Side-chain variants of a nanobody designed against the ClpP protease subunit

The nanobody (VHH) covers a patch of helices and adjoining loops on ClpP, the proteolytic subunit of the ATP-dependent Clp protease from Enterobacterales. This surface mixes nonpolar side chains with accessible backbone groups. All structures and outcomes described here come from calculation, and none is measured experimentally.

Target sequence: MQHTINFSAAINQSTVNGLISNCLSAINQGASELVIHMSSPGGDLVSGFTAYHFLKSLPVQVHTHNLSNVESVANIIFLAGSKRTGTTGCRFLFHPFHWGLMGTSVDHTRVSEWSASLDNDLERYIDILESETDGLKSREDWKKIISSATIATATTAVEWGLMSAAENAKMPLAPGTYWGIMG

Starting nanobody sequence: QVQLQESGGGLVQAGGSLRLSCTTSGFTSSINSVSWFRQAPGEEREFVGAILLLVDLIYYADSVKGRFTISRDNAKNTFYLQMNSLKTEDTAVYYCAAFIAGGFFRPLESYWGQGTQVTVSS

Here is the predicted structure of the unmutated complex.
């Protein structure tokens, strides 16, 4: 039994908790496959990594489908699908990670700690990109794609191993097999 | 060679307890989750509970929440289903299953034990 979950939201603790709740509820109702329709501007990295690992842990087939734009942190969640598709007009957006500096002075140690945290997050992000696309692009290639604020079209995404095919989303056939994210 | 073996099934009176074991061996990839399912005669296989190993989350079906507990012993590669306050409707063949999520468009791999019969008498 296939259940569909719509994740059209920014990534934060609330929206990821909603995704988790809907996935687990669908499984409790007998879902053997989850189709996650995604459109997301990205958001919080920690929440994104949590969602990725949660989806990879599920005892059901996970199919992620890009409805329109999957950006930045959302790319990680999308990559948790063992089946990956998107619409012919879909886009994958990559850009550098950011954190805001406070309006107060900081010492050298604080700057070094923040830089190391961002580097660690970037390495974790690239680890997922490399492993989920079977190394079709090198780590150096991914770093360049991220730093250059790159947009991948559906055709490019297939070439890069982000998804297997471009295709239209399908409506759920049975009542109660569609789930939305609140928040 | 991948193997899962269930044990601990049997006949028990309503209100009683049983502990099922699921021993895993031969896995060359990390297991992403271990789940328990059950199937009564003439019914569809029903989800009972899972341990999601990548996020250390244990989840139970509503029908068994509060009565059943999943645990693991890493040293023995064994997962347990502790079943308390058993009811006649818990009578079924219980299966453990291990799941490995593949990358690069590989389908979810599932590995199932042979099942162990649990019979709850009134």
């Amino acid at each position: 039994m296939q259940h569909t979950i719509n994740f059209s939201a920014a990534i934060n603790q609330s929206t990821v908790n909603g995704l988790i709740s809907n996935c687990l509820s669908a499984i409790n109702q007998g879902a053997s496959e989850l189709v996650i329709h995604m459109s997301s501007p990205g958001g919080d990295l920690v929440s994104g990594f949590t969602a990725y690992h949660f989806l990879k842990s599920l005892p059901v087939q996970v199919h992620t489908h890009n409805l329109s734009n999957v950006e930045s942190v959302a790319n990680i969640i999308f990559l948790a699908g063992s089946k990956r598709t998107g619409t012919t007009g879909c886009r994958f957006l990559f850009h550098p990670f950011h954190w805001g500096l406070m309006g107060t002075s900081v010492d050298h140690t604080r700057v070094s700690e923040w830089s190391a945290s961002l580097d660690n997050d970037l390495e974790r992000y690239i680890d997922i990109l490399e492993s989920e696309t079977d190394g079709l692009k090198s780590r150096e290639d991914w770093k360049k794609i991220i730093s250059s604020a790159t947009i991948a079209t559906a055709t490019t995404a297939v070439e890069w191993g982000l998804m297997s095919a471009a295709e239209n989303a399908k409506m759920p056939l049975a009542p109660g097999t569609y789930w939305g994210i609140m928040g | 060679q991948v193997q899962l073996q269930e044990s601990g099934g049997g006949l028990v009176q309503a209100g009683g307890s049983l502990r099922l074991s699921c021993t895993t061996s031969g896995f060359t990839s990390s297991i992403n989750s271990v789940s328990w399912f059950r199937q009564a005669p003439g019914e569809e296989r029903e989800f009972v509970g899972a341990i999601l190993l990548l996020v250390d989350l244990i989840y139970y079906a509503d029908s068994v929440k509060g009565r059943f507990t999943i645990s693991r012993d890493n040293a023995k590669n064994t997962f347990y289903l502790q079943m308390n306050s058993l009811k006649t409707e818990d009578t079924a063949v219980y299966y453990c299953a291990a799941f490995i999520a593949g990358g690069f468009f590989r389908p979810l791999e599932s590995y199932w034990g042979q099942g162990t019969q649990v019979t709850v008498s009134s």

Residues are numbered sequentially along each chain, without an antibody numbering scheme. Each candidate is made from and compared with the parent sequence, the best nanobody at that point.

(1) Asn32Thr replaces a CDR1 residue that hydrogen-bonds to the backbone of target Lys56, and Leu57Met replaces a CDR2 residue that grazes target Leu24 and Phe54. The pair is predicted to be highly advantageous and is carried forward. Thr32 only brushes target Lys56 and Ser57, whereas Met57 packs against Leu24 and Phe54. Flexible methionine may reach this nonpolar patch more easily, although neither change is tested alone.

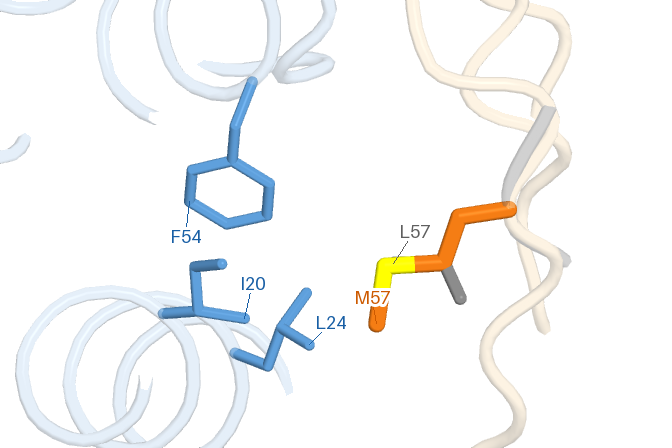
Leu57Met beside target Ile20, Leu24 and Phe54, with the old side chain gray, the new one orange and target residues blue. Each close-up shows one of several predicted models, with close polar atoms joined by dashes; the discussion ignores those that don't recur across predictions.

(2) Leu52Asp and Tyr59Val alter CDR2, where Leu52 rests on target Phe54, Ser57 and Leu58. Tyr59 lies against target Leu24 and Asn28 and hydrogen-bonds to the Leu24 backbone. The calculation strongly disfavors this candidate, and no reliable binding geometry emerges. A charge on a nonpolar surface, loss of the tyrosine contacts, or both could be responsible.

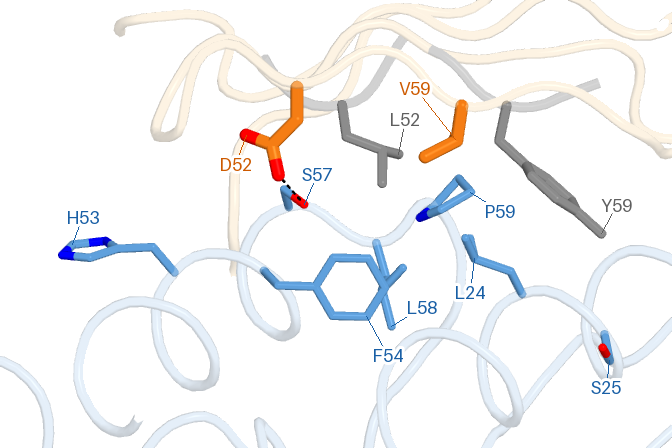
Leu52Asp and Tyr59Val near target Leu24, Phe54, Ser57 and Leu58.

(3) Ser33Val changes a CDR1 serine that hydrogen-bonds to the backbone of target Ser57. It is predicted to be severely damaging, leaving the nanobody's placement uncertain. Valine lacks the hydroxyl for that bond, and its branched side chain may also crowd the site.

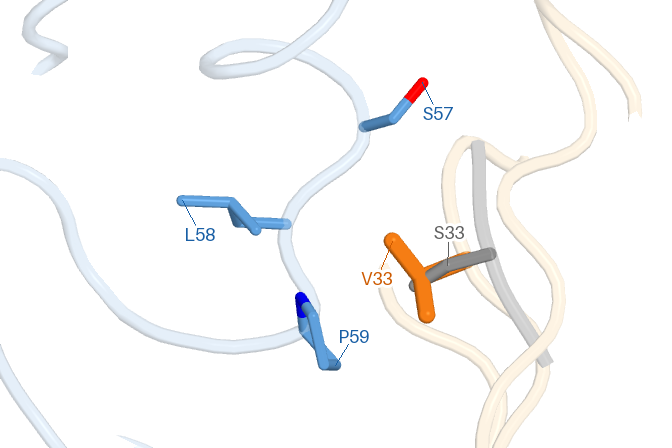
Ser33Val overlaid on the parent pose, with target Ser57, Leu58 and Pro59.

(4) In CDR3, Phe104Asp replaces a ring that lies against target Thr133, Asp134 and Leu136. The change is heavily disfavored by the calculation, which yields no dependable complex. Aspartate gives up the ring's packing surface and is plausibly repelled by target Asp134.

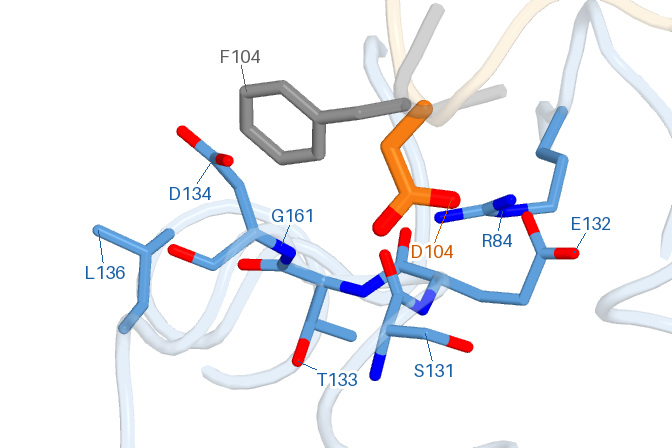
Phe104Asp overlaid on the parent pose, with target Thr133, Asp134 and Leu136.

(5) Arg106Met alters a CDR3 residue in marginal contact with target Ser82. The predicted damage is large, and the nanobody cannot be placed reliably. So slight an original contact does not explain the result.

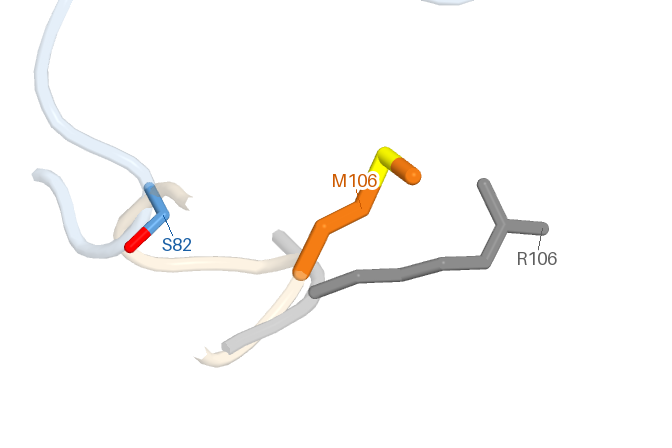
Arg106Met overlaid on the parent pose, with target Ser82.

(6) Thr32Arg replaces the threonine that lightly touches target Lys56 and Ser57. The calculation strongly disfavors it and finds no convincing arrangement of the two chains. A long, positive side chain may fit poorly beside the target lysine.

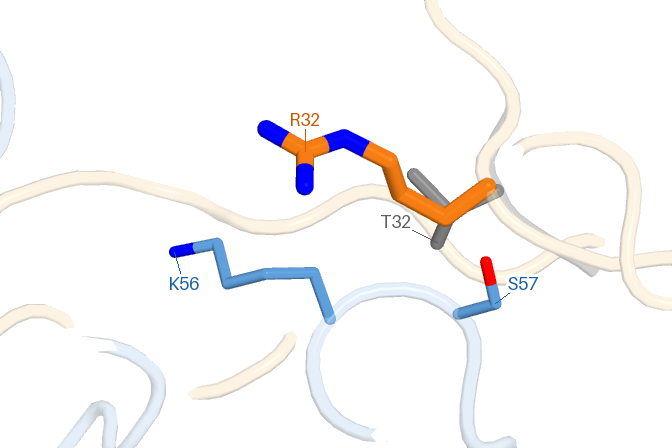
Thr32Arg beside target Lys56 and Ser57.

(7) Leu53Tyr and Val55Leu are combined in CDR2, where Leu53 grazes target Ser57 and Val55 sits against target His53 and Phe54. Together they are predicted to be very damaging, and the binding mode is unresolved. Both add bulk, so crowding is plausible at either position.

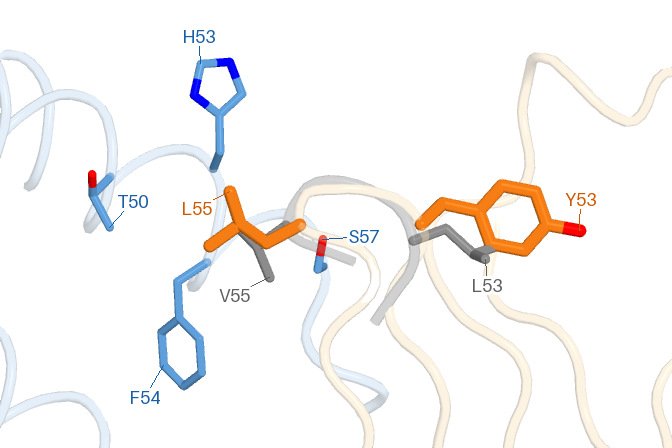
Leu53Tyr and Val55Leu overlaid on the parent pose, with target His53, Phe54 and Ser57.

(8) Thr32Ala shortens the residue brushing target Lys56 and Ser57, while Val55Tyr enlarges the one against target His53 and Phe54. This candidate is sharply disfavored by the calculation and has no trustworthy pose. Tyrosine may be too large for the valine's site, although the alanine could also contribute.

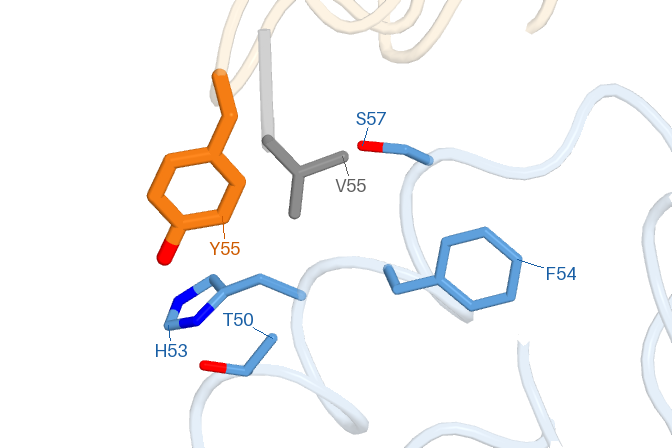
Val55Tyr overlaid on the parent pose, with target Thr50, His53 and Phe54.

(9) Leu52Ile and Val55Ile change two residues that share target Phe54, with Leu52 also contacting target Ser57 and Leu58, and Val55 target His53. The pair is predicted to be severely damaging, and no well-defined complex results. Because both side chains remain aliphatic, shape probably matters at one or both positions.

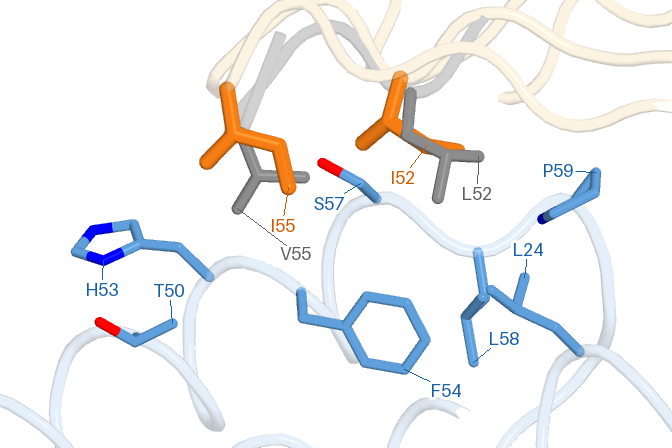
Leu52Ile and Val55Ile overlaid on the parent pose, with target His53, Phe54, Ser57 and Leu58.

(10) Thr32Tyr puts an aromatic ring where threonine skims target Lys56 and Ser57. The calculation disfavors it by a wide margin. The nanobody adopts a different pose, with Tyr32 against target Gly180 and Met182. Taken with the arginine result, this suggests that the original pose has little room for a large residue here.

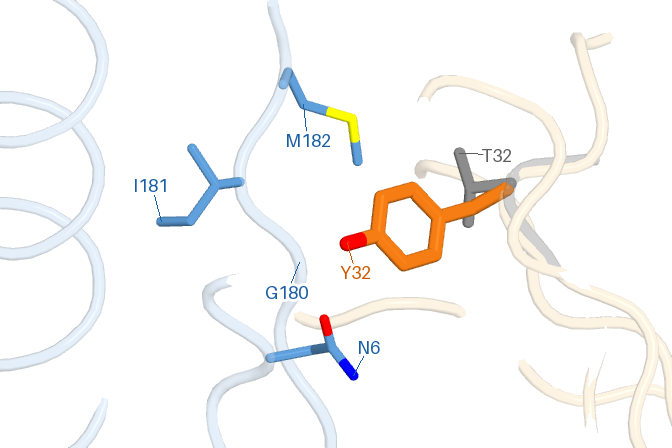
Thr32Tyr with the parent nanobody overlaid on the new pose, near target Gly180, Ile181 and Met182.

(11) Phe105Gln replaces a CDR3 ring that, in the parent sequence, packs against target Arg84, Gly161, Met163 and Ser164. The change is predicted to be advantageous and enters the parent sequence. The Gln105 backbone hydrogen-bonds to that of target Ser82. Nanobody Phe104 gains contact with target Gly161, and Met57 exchanges target Leu24 for Ile20. Since the new bond involves only backbone atoms, the benefit may come from the loop settling differently once the ring is gone.

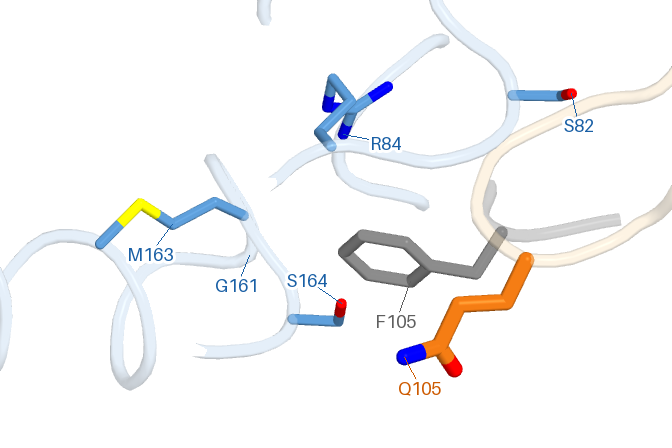
Phe105Gln among target Ser82, Arg84, Gly161, Met163 and Ser164.

(12) Leu52Ser shortens the side chain on target Phe54, Ser57 and Leu58, and Phe99Val removes a CDR3 ring resting on target Pro59. The calculation strongly disfavors the combination, and the docking is uncertain. Lost nonpolar packing is a likely cause, but the two effects cannot be separated.

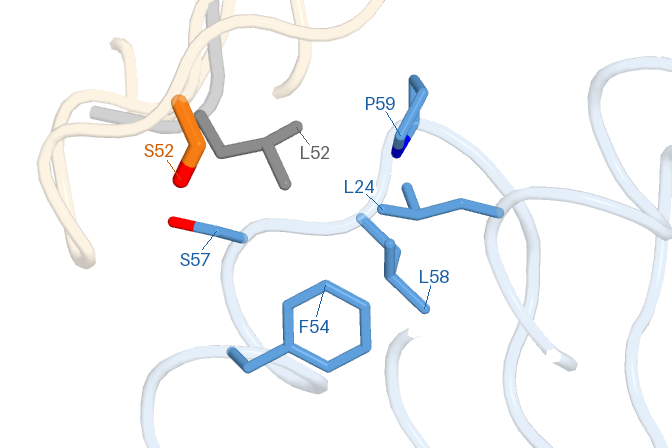
Leu52Ser overlaid on the parent pose, with target Phe54, Ser57 and Leu58.

(13) Val55Asp places a carboxylate where valine meets target His53 and Phe54. It is predicted to be highly damaging, with no credible model of the complex. The likely cost is stripping water from a charged group at a site suited to a compact nonpolar one.

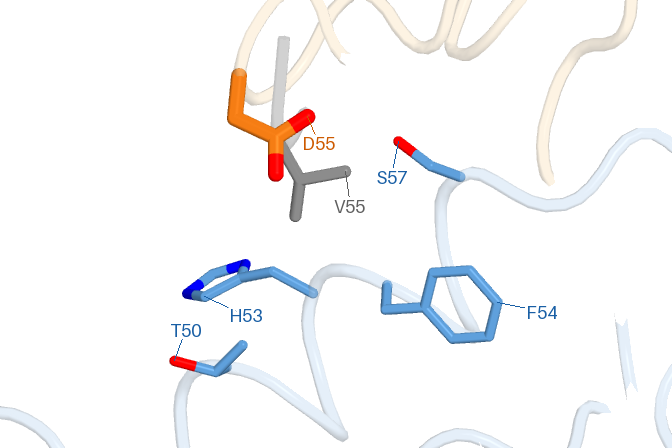
Val55Asp overlaid on the parent pose, with target Thr50, His53 and Phe54.

(14) Gly103Arg adds a side chain at a CDR3 position in glancing contact with target Lys56, Ser82 and Glu132. The calculation favors the change, and it is retained. Arg103 hydrogen-bonds to both the backbone and the side chain of target Ser131, while nanobody Met57 loses its contact with target Ile20. Arginine's length probably brings its hydrogen-bond donors to acceptors that glycine cannot reach.

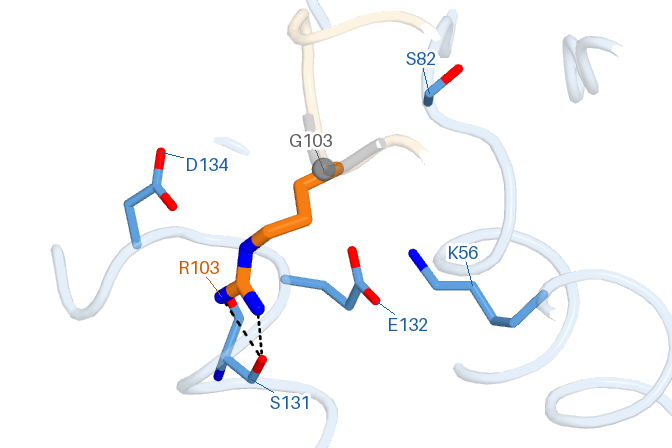
Gly103Arg near target Lys56, Ser82, Ser131 and Glu132.

(15) Leu52Trp enlarges the residue lying on target Phe54, Ser57 and Leu58. The predicted effect is very damaging. Trp52 contacts target Leu24, Ser57, Leu58 and Pro59 and hydrogen-bonds to the Ser57 backbone, but no longer packs against Phe54. Hydrogen bonds are lost between the nanobody's Leu54 backbone and target Ser57, and between Arg103 and the target Ser131 backbone. The bulky ring appears to gain local contacts at the expense of the wider fit.

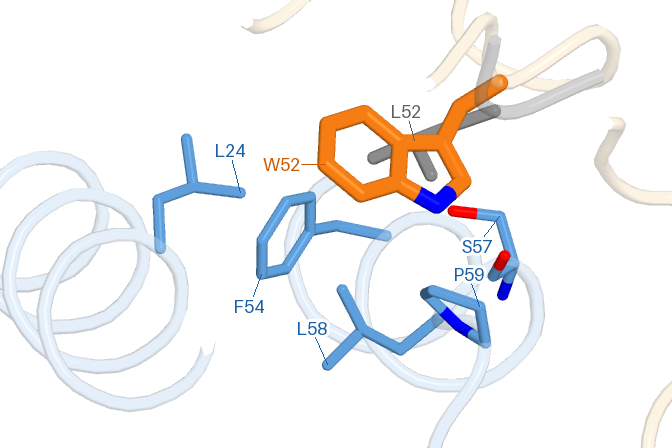
Leu52Trp among target Leu24, Phe54, Ser57, Leu58 and Pro59.

(16) Phe99Asn substitutes a small amide for the ring on target Pro59. It is predicted to be tolerated, with essentially no effect, so the parent sequence keeps Phe99. Asn99 still meets Pro59, and nanobody Ser35 now does too, perhaps compensating for the smaller side chain.

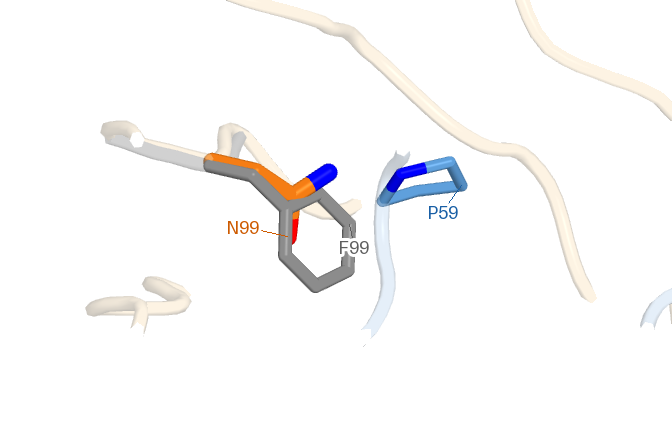
Phe99Asn beside target Pro59.

The best design overall is candidate 14, which carries Asn32Thr, Leu57Met, Gly103Arg and Phe105Gln. The calculation strongly favors it over the starting nanobody and models its interface with confidence.

Final nanobody sequence: QVQLQESGGGLVQAGGSLRLSCTTSGFTSSITSVSWFRQAPGEEREFVGAILLLVDMIYYADSVKGRFTISRDNAKNTFYLQMNSLKTEDTAVYYCAAFIAGRFQRPLESYWGQGTQVTVSS

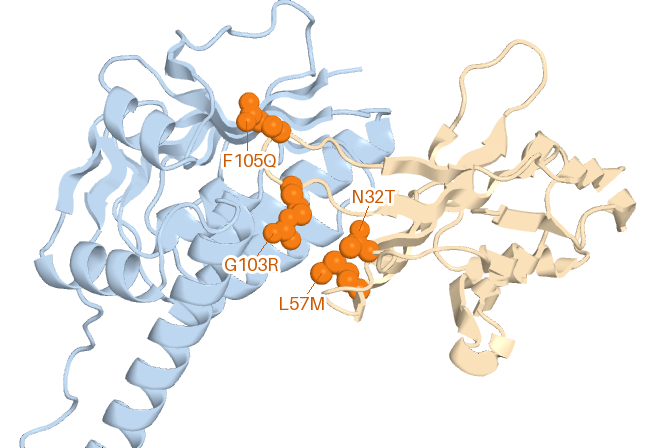
The whole final complex, with the target pale blue, the nanobody pale orange and side chains that differ from the start as orange spheres.

Against this target, the predictions favor closely fitted nonpolar side chains around target Phe54, supplied by nanobody Leu52, Val55 and Met57, with Tyr59 alongside on target Leu24. Hydrogen bonds to the target backbone accompany this packing, from nanobody Ser33 to Ser57, Gly102 to Lys56 and Leu108 to Gln61. In CDR3, the favored arrangement has a long hydrogen-bond donor at 103 reaching target Ser131, glutamine at 105, and phenylalanine at 104, which in the final model covers target Arg84, Gly161, Met163 and Ser164. Position 99 accepts either phenylalanine or asparagine.

The predictions also favor keeping the hydroxyl at nanobody position 33 and the arginine at 106, and avoiding large side chains at 32 and 52 and negative charge at 55 and 104. Even conservative changes at 52 and 55 are disfavored when made together.